The target is a cupin domain-containing protein from Bacillales.

Target sequence: MLEESHDGQGFLRKVRAYQSNDFSTNIDFIDYIEVPPGVTIGHHQHANNEEIYFIVEGTGQMGIEDRVLTVESGNVIVNPVYGSHSLINTSQAVMKVFIFQVSK

Starting binder sequence: SYKAYLLSQEGVQLFVSIIKQIGEKDPANRKNAEEFFKKLDKAKTFDQQVEAILLFLKAFMKVNEKKYGMSSHQ

Computed backbone of the complex, before any changes:
């Protein structure tokens, strides 16, 4: 399923695997996404929730607040409550990422 | 201040909890969760724990691609 990236460039494939009523905890959702080369998820600011990115495959760059970080397979990145972040696939292969959102 | 996190022991425990819940609530992934816990039980290094998580997520991706592209109630 293709979805337009939030305030970013291009389209990514997104599957919402689980949502809040699937859990007994404060997990809002678990999404799997595939990010093609050059595609971005734009800068956005979260409310009273954390977003956790698990990079399963690929490499890219992630903007977190005022910093840019290189991310690769096995990295887990936490965007804190009220934080902002972005992701770009700077490679020539599809990035495969899980996104977990947890509310307070 | 914010910092990028690499997968750590705290991150491993987060995924253990998540994978346990997935195995309990989603029959399509119950075997994948069982295989994860078998691999985790045998893991003696941090790298082996990370590998177990990566293998589970890859299996999970395959199950979820089929599930949302086709009915899982066949």
């Amino acid at each position: 399923m293709l979805e337009e990236s939030h305030d970013g460039q291009g389209f990514l494939r997104k599957v919402r695997a689980y949502q809040s009523n699937d859990f007994s905890t404060n997990i809002d959702f678990i999404d799997y996404i595939e990010v093609p080369p050059g595609v971005t998820i734009g800068h956005h600011q979260h409310a009273n929730n954390e977003e956790i990115y698990f990079i399963v495959e690929g490499t890219g760059q992630m903007g977190i607040e005022d910093r840019v970080l290189t991310v690769e397979s096995g990295n887990v990145i936490v965007n804190p409550v009220y934080g902002s972040h972005s992701l770009i696939n700077t490679s020539q292969a599809v990035m495969k990422v899980f996104i977990f959102q947890v509310s307070k | 201040s914010y910092k990028a996190y690499l997968l750590s022991q705290e991150g491993v425990q987060l995924f253990v909890s998540i994978i346990k819940q997935i195995g309990e609530k989603d029959p399509a992934n119950r075997k994948n969760a069982e295989e994860f816990f078998k691999k985790l039980d045998k893991a003696k290094t941090f790298d082996q724990q990370v590998e177990a998580i990566l293998l589970f997520l890859k299996a999970f991706m395959k199950v979820n691609e089929k599930k949302y592209g086709m009915s899982s109630h066949q």

Every structure and binding outcome described here is a computational prediction, not a measurement.

What would you expect mutating the binder's leucine 14 to valine to do to the strength of binding, if anything? Probably nothing: predicted binding is about the same, and the starting design remains the current lead. The new valine, in the first helix, only grazes target Val102. The starting design cannot be placed reliably on the target, so there are no earlier contacts to compare.

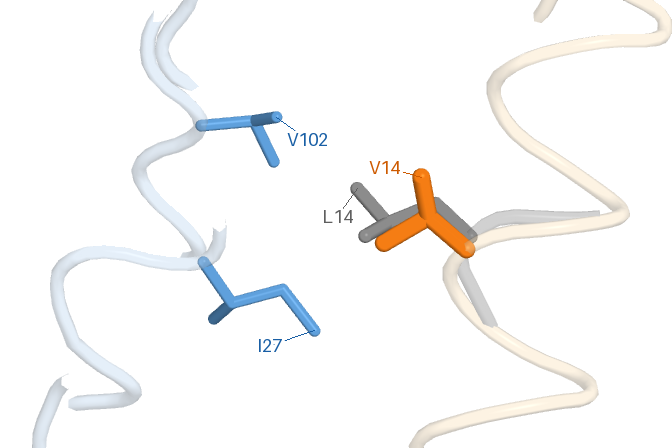
Leucine 14 to valine near target Ile27 and Val102, with the old binder overlaid on the new pose, the old side chain gray, the new one orange and target residues blue. Here and below, any dashes link polar atoms that lie close in one sampled model; only those that persist from model to model count as bonds in the text.

What is the net effect of changing the current lead's phenylalanine 15 to leucine and isoleucine 18 to glutamine? A net loss in predicted binding, so neither mutation is kept. The first helix gives up an aromatic ring and trades a hydrophobic side chain for a polar one. That may leave less surface to bury, but neither design docks convincingly enough to tell.

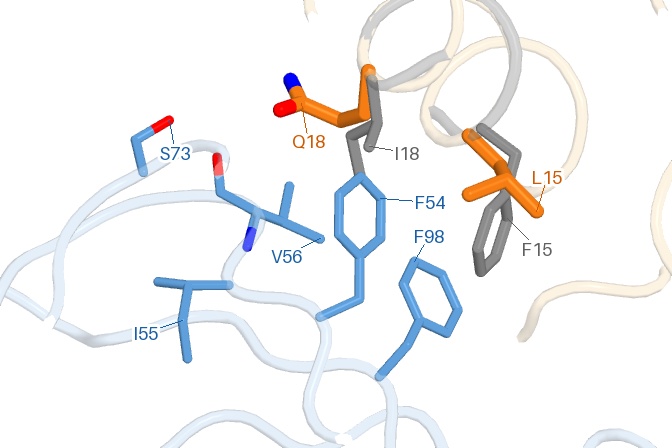
Phenylalanine 15 to leucine and isoleucine 18 to glutamine, overlaid in the new pose, with target Phe54, Val56 and Phe98.

In which direction does tyrosine 2 to phenylalanine push binding? Nowhere much in the prediction, and the current lead stays. The mutation removes a hydroxyl group from the binder's opening loop, where the phenylalanine finds no consistent partner on the target.

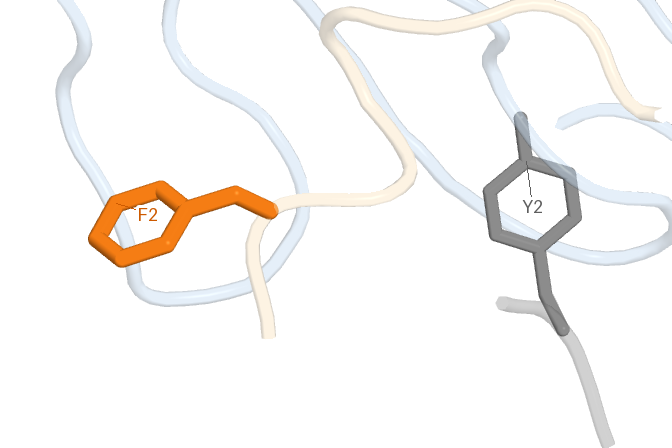
Tyrosine 2 to phenylalanine, overlaid in the new pose, with no target residue close enough to show.

Would phenylalanine 60 to leucine be a step backward for this binder? No, it is a predicted step forward, and this mutant becomes the current lead. Where the binder's placement was uncertain, Leu60 in its third helix now rests against target Tyr18 and Phe98. A smaller, still hydrophobic side chain may fit between these rings better than another ring does.

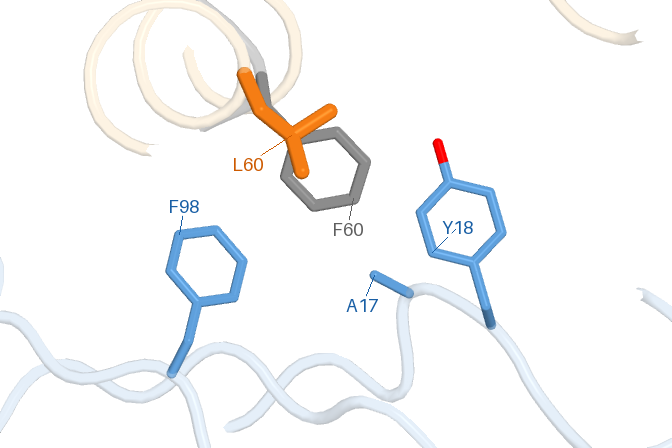
Phenylalanine 60 to leucine, with target Ala17, Tyr18 and Phe98.

Does leucine 57 to proline leave the binder's affinity intact? No, predicted affinity drops, and leucine stays. In the third helix, Leu57 lies against target Phe54, Phe98 and Phe100, whereas proline no longer reaches Phe100. Proline also lacks the backbone hydrogen that a helix needs and may distort this one. Binder Asp26 and Asn29 gain contacts with target Tyr18, apparently without making up the difference.

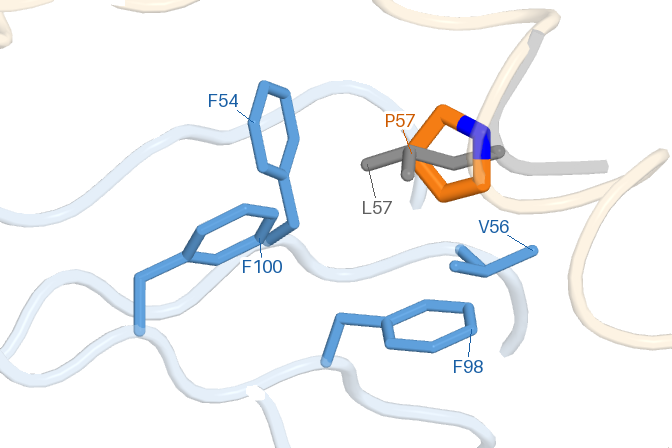
Leucine 57 to proline, with target Phe54, Phe98 and Phe100.

How does a mutant with lysine 58 to phenylalanine and asparagine 64 to valine compare with the current lead? It is predicted to outperform it, and both third-helix mutations are carried forward. Phe58 meets target Val56, as the lysine did. Asn64 only brushed target Ala17, while valine settles against target Val15 and Tyr32, and binder Glu65 gains a hydrogen bond to that tyrosine. Both mutations plausibly suit this largely nonpolar surface, but neither can be credited alone.

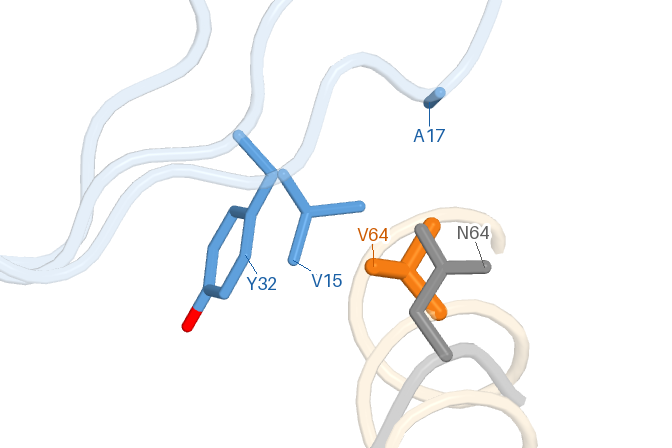
Asparagine 64 to valine, with target Val15, Ala17 and Tyr32.

What would you expect from isoleucine 18 to tyrosine together with serine 71 to tryptophan? Binding is predicted to weaken, so the pair is dropped. In the first helix, tyrosine touches target Phe23, Ile27 and Phe100, just as isoleucine did. In the binder's tail, tryptophan replaces serine's glancing contacts with packing against target Arg13 and Glu34 and a backbone hydrogen bond to the latter. These contacts do not explain the decline, though binder Tyr2 and Leu14 lose their hold on target Gly74 and Val102, respectively.

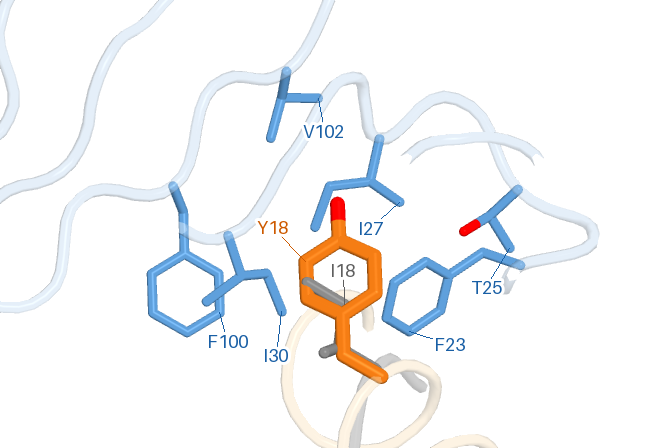
Isoleucine 18 to tyrosine, with target Phe23, Ile27 and Phe100.

What is the net effect of leucine 14 to tyrosine combined with methionine 70 to tyrosine? A large loss in predicted binding, and the current lead stands. Binder position 14 still meets target Val102. In the tail, Met70 lay across target Arg13, Val15, Tyr32 and Glu34, and its replacement misses Val15. The opening loop also loses backbone hydrogen bonds to target Val76 and Val78. Either rigid ring might be shifting the binder.

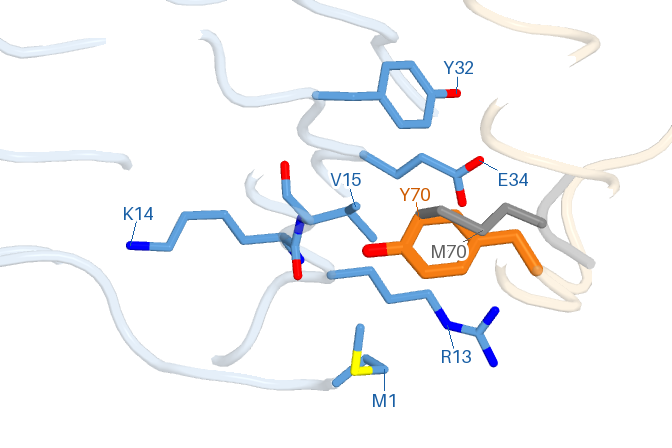
Methionine 70 to tyrosine, with target Arg13, Val15, Tyr32 and Glu34.

In which direction does glutamine 21 to serine push binding? Downward, by prediction, so glutamine is retained. From the first helix, Gln21 leans on target Phe23 and hydrogen bonds to the backbone and side chain of target Ser24. Serine keeps the packing but not those bonds, probably because it is too short to reach.

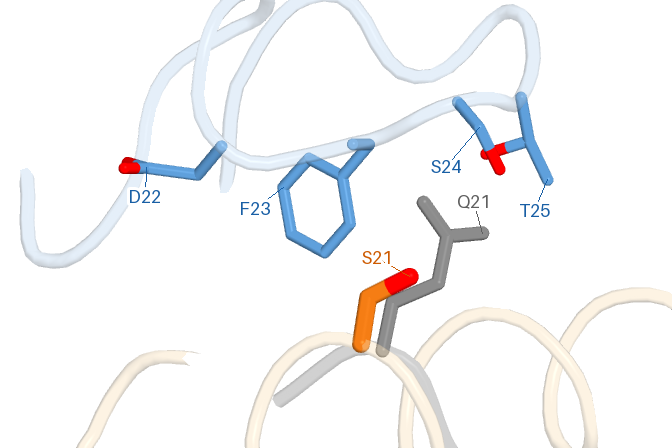
Glutamine 21 to serine, with target Phe23, Ser24 and Thr25.

Would isoleucine 22 to tryptophan with asparagine 29 to tyrosine be a step backward? Yes, predicted binding worsens sharply, and neither is kept. In the current lead, first-helix Ile22 nestles against target Tyr18 and Phe23, while Asn29 in the following loop hydrogen bonds to the same tyrosine. The mutant has no reliable placement at all. Crowding by the larger rings is a reasonable guess, although their effects cannot be separated.

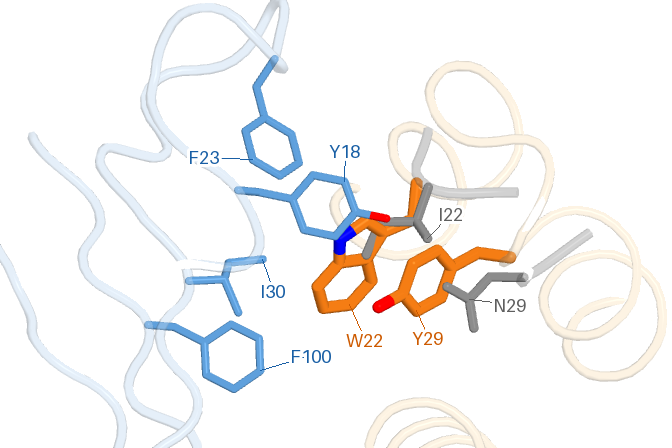
Isoleucine 22 to tryptophan and asparagine 29 to tyrosine, with target Tyr18 and Phe23.

Does affinity survive lysine 3 to asparagine and tyrosine 68 to isoleucine intact? No, computed affinity falls, and the current lead is unchanged. In the opening loop, the backbone of Lys3 pairs with that of target Gly74 and Val76, which asparagine merely skims. In the third helix, Tyr68 reaches target Met1 and Val15, and isoleucine keeps only Val15. Either loss could contribute.

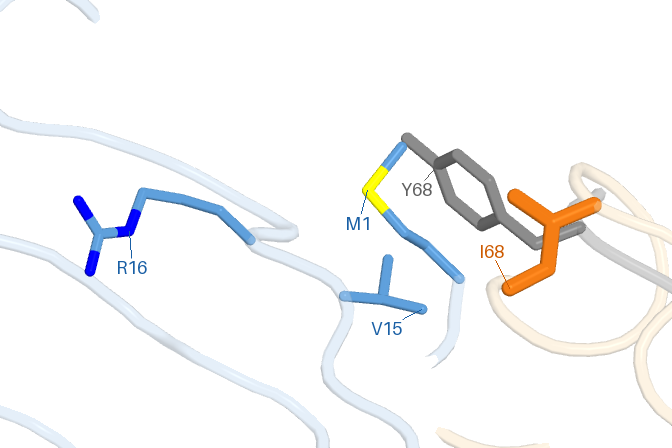
Tyrosine 68 to isoleucine, with target Met1, Val15 and Arg16.

How does the serine 72 to threonine mutant measure up to the current lead? It is expected to roughly match it, and is not adopted. Neither side chain at this tail position stays in touch with the target, so the extra methyl group presumably has little to act on.

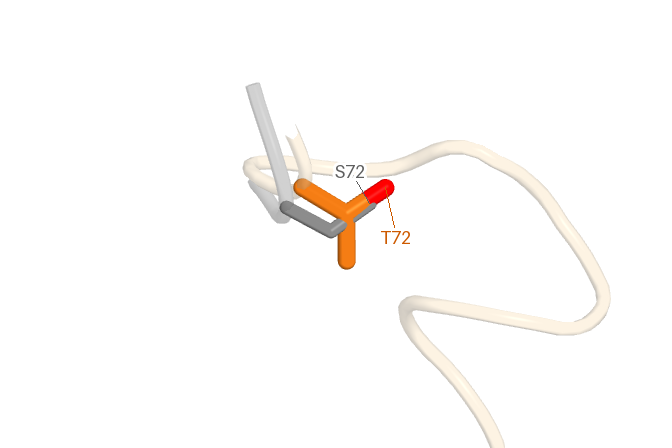
Serine 72 to threonine, with no target residue near enough to draw.

What, if anything, would you expect aspartate 26 to leucine and methionine 70 to arginine to do to binding? They are predicted to weaken it greatly, and both are set aside. In the loop after the first helix, leucine replaces the aspartate's hydrogen bond to target Tyr18 with simple packing. Arg70 abandons the whole patch that methionine covered, perhaps because its charge is unwelcome beside target Arg13 and Val15. How much each mutation costs is unresolved.

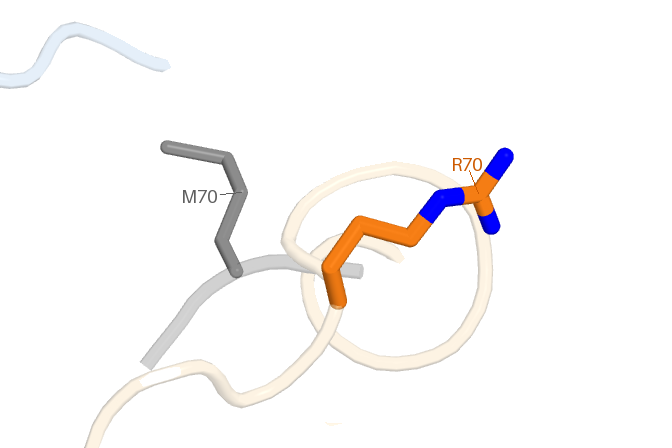
Methionine 70 to arginine, overlaid in the new pose, with no target residue close enough to show.

What is the net effect of changing isoleucine 22 to lysine? A large loss in modelled binding, so isoleucine stays. It sat against target Tyr18 and Phe23, and with lysine the binder no longer docks in a dependable way. Burying a charge between those rings is probably costly. Together with the earlier tryptophan-containing mutant, this suggests a site suited to a hydrophobic side chain of moderate size.

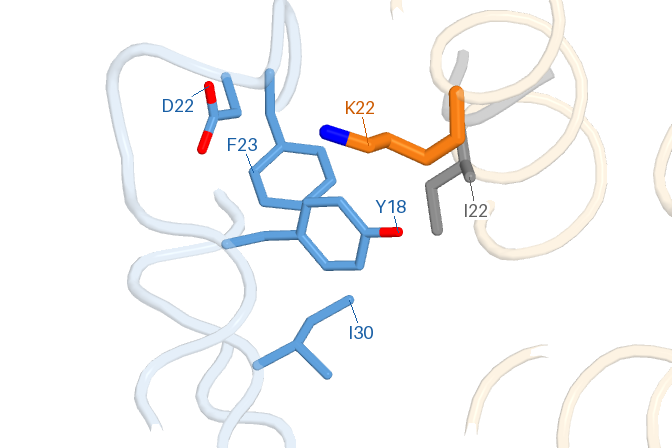
Isoleucine 22 to lysine, with target Tyr18, Asp22, Phe23 and Ile30.

Which way does leucine 60 to glutamine push binding? Steeply downward in the prediction, and leucine is retained. Glutamine still touches target Phe98 and exchanges packing against target Tyr18 for a hydrogen bond. That bond probably fails to repay the cost of stripping water from the amide. Since phenylalanine also did worse than leucine, both shape and hydrophobicity seem to matter here.

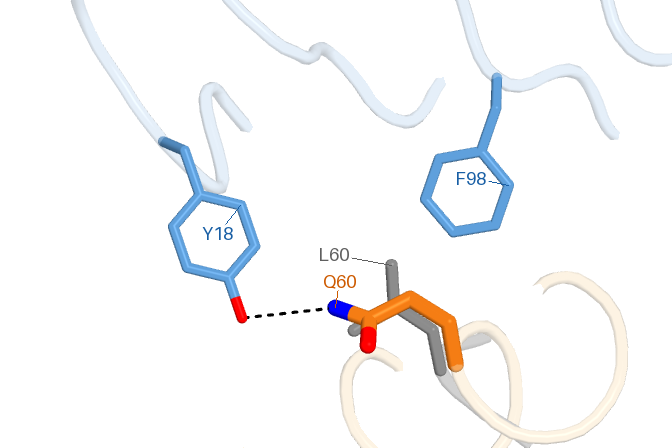
Leucine 60 to glutamine, with target Tyr18 and Phe98.

Would glutamine 21 to threonine set this binder back? Yes, predicted binding worsens, and the current lead holds. Like serine, threonine stays against target Phe23 but loses the hydrogen bonds to target Ser24. The shared result suggests that polarity alone is not enough without glutamine's reach.

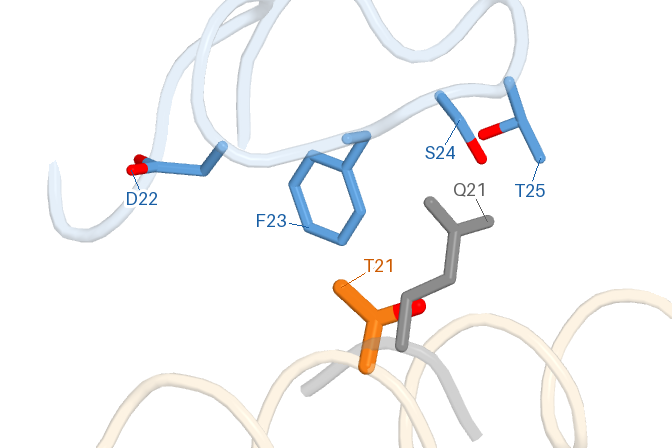
Glutamine 21 to threonine, with target Phe23, Ser24 and Thr25.

Does lysine 25 to alanine leave affinity intact? No, modelled affinity drops, so lysine remains. This first-helix lysine only lightly touches target Asn21 and Asp22, while alanine rests on target Phe23, so the local contacts offer little explanation. Attraction to the negative Asp22 may be missed, and the binder's opening loop also loses contacts, including a backbone hydrogen bond to target Val76.

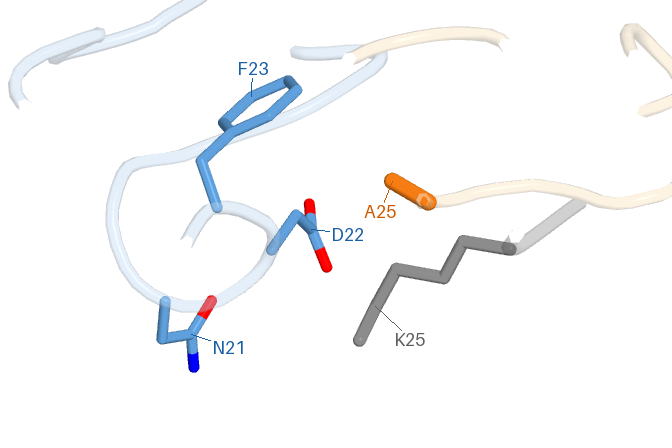
Lysine 25 to alanine, with target Asn21, Asp22 and Phe23.

How does methionine 61 to alanine fare against the current lead? It is predicted to outperform it by a wide margin, and takes its place. In the third helix, Met61 contacted target Tyr32, Val56, Lys96 and Phe98, and the much smaller alanine keeps all but Lys96. Binder Val64 gains packing against target Ala17, and the opening loop rearranges its contacts. Methionine was perhaps too bulky to let the helix seat comfortably on the target's strands.

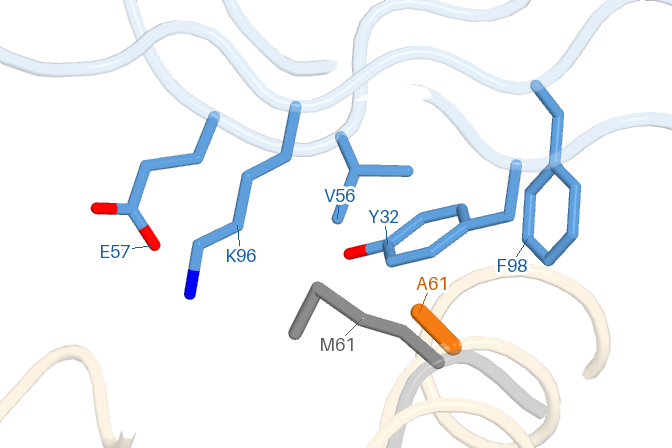
Methionine 61 to alanine, with target Tyr32, Val56, Lys96 and Phe98.

What would you expect serine 17 to threonine to do to the strength of binding? Probably nothing: the prediction is about level, and the mutation is not kept. In the first helix, threonine sits more fully against target Thr25 than serine did, but binder Gln21 loses its hydrogen bond to that residue. These changes, along with shifts in the opening loop, may cancel out.

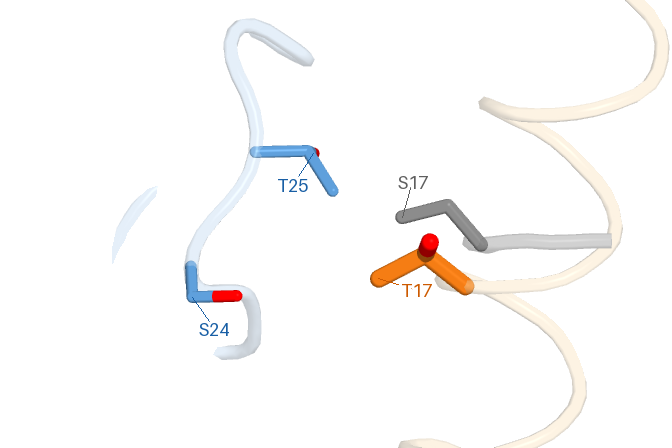
Serine 17 to threonine, with target Ser24 and Thr25.

The best design of the series combines lysine 58 to phenylalanine, phenylalanine 60 to leucine, methionine 61 to alanine and asparagine 64 to valine. It is predicted to bind far better than the starting design, with a confidently modelled interface.

Its sequence is: SYKAYLLSQEGVQLFVSIIKQIGEKDPANRKNAEEFFKKLDKAKTFDQQVEAILLFLFALAKVVEKKYGMSSHQ

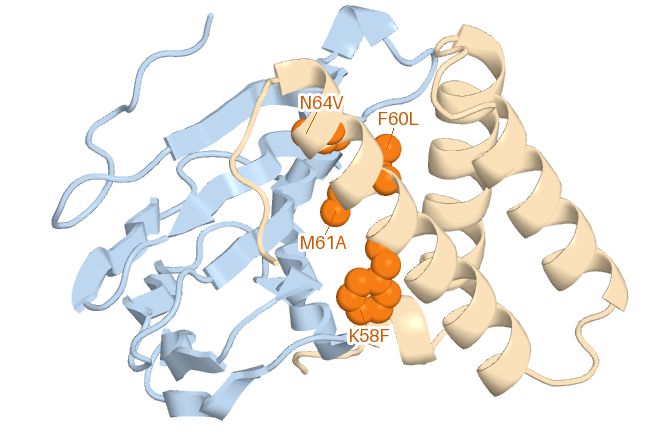
The whole final complex, with the target pale blue, the binder pale orange and side chains that differ from the start as orange spheres.

The predictions favor a binder whose third helix lays a close-fitting hydrophobic face on the target's strands. Binder Leu54, Leu57 and Phe58 gather around target Phe54, and binder Leu60 meets target Tyr18 and Phe98. A small Ala61 and a nonpolar Val64 complete that face against target Tyr32 and Phe98.

In the first helix, hydrophobic Leu14, Phe15, Ile18 and Ile22 extend the interface, while the long, polar Gln21 hydrogen bonds to target Ser24 and Thr25, and lysine is preferred to alanine at position 25. Around the edges, binder Asp26 and Asn29 hydrogen bond to target Tyr18, binder Glu65 forms a salt bridge with target Lys96, and binder Tyr68 and Met70 cover target Val15. The opening loop rests on target Leu69, Val76 and Val78.

The predictions disfavor proline at binder position 57, phenylalanine or glutamine at 60, methionine's bulk at 61, lysine at 22 and short polar side chains at 21. Mutants that introduce large aromatic residues in pairs, or that replace Met70, also fare worse, though no single mutation can be blamed in those cases. Overall, the predictions reward side chains that match the space and polarity of their site, even when that means a smaller one.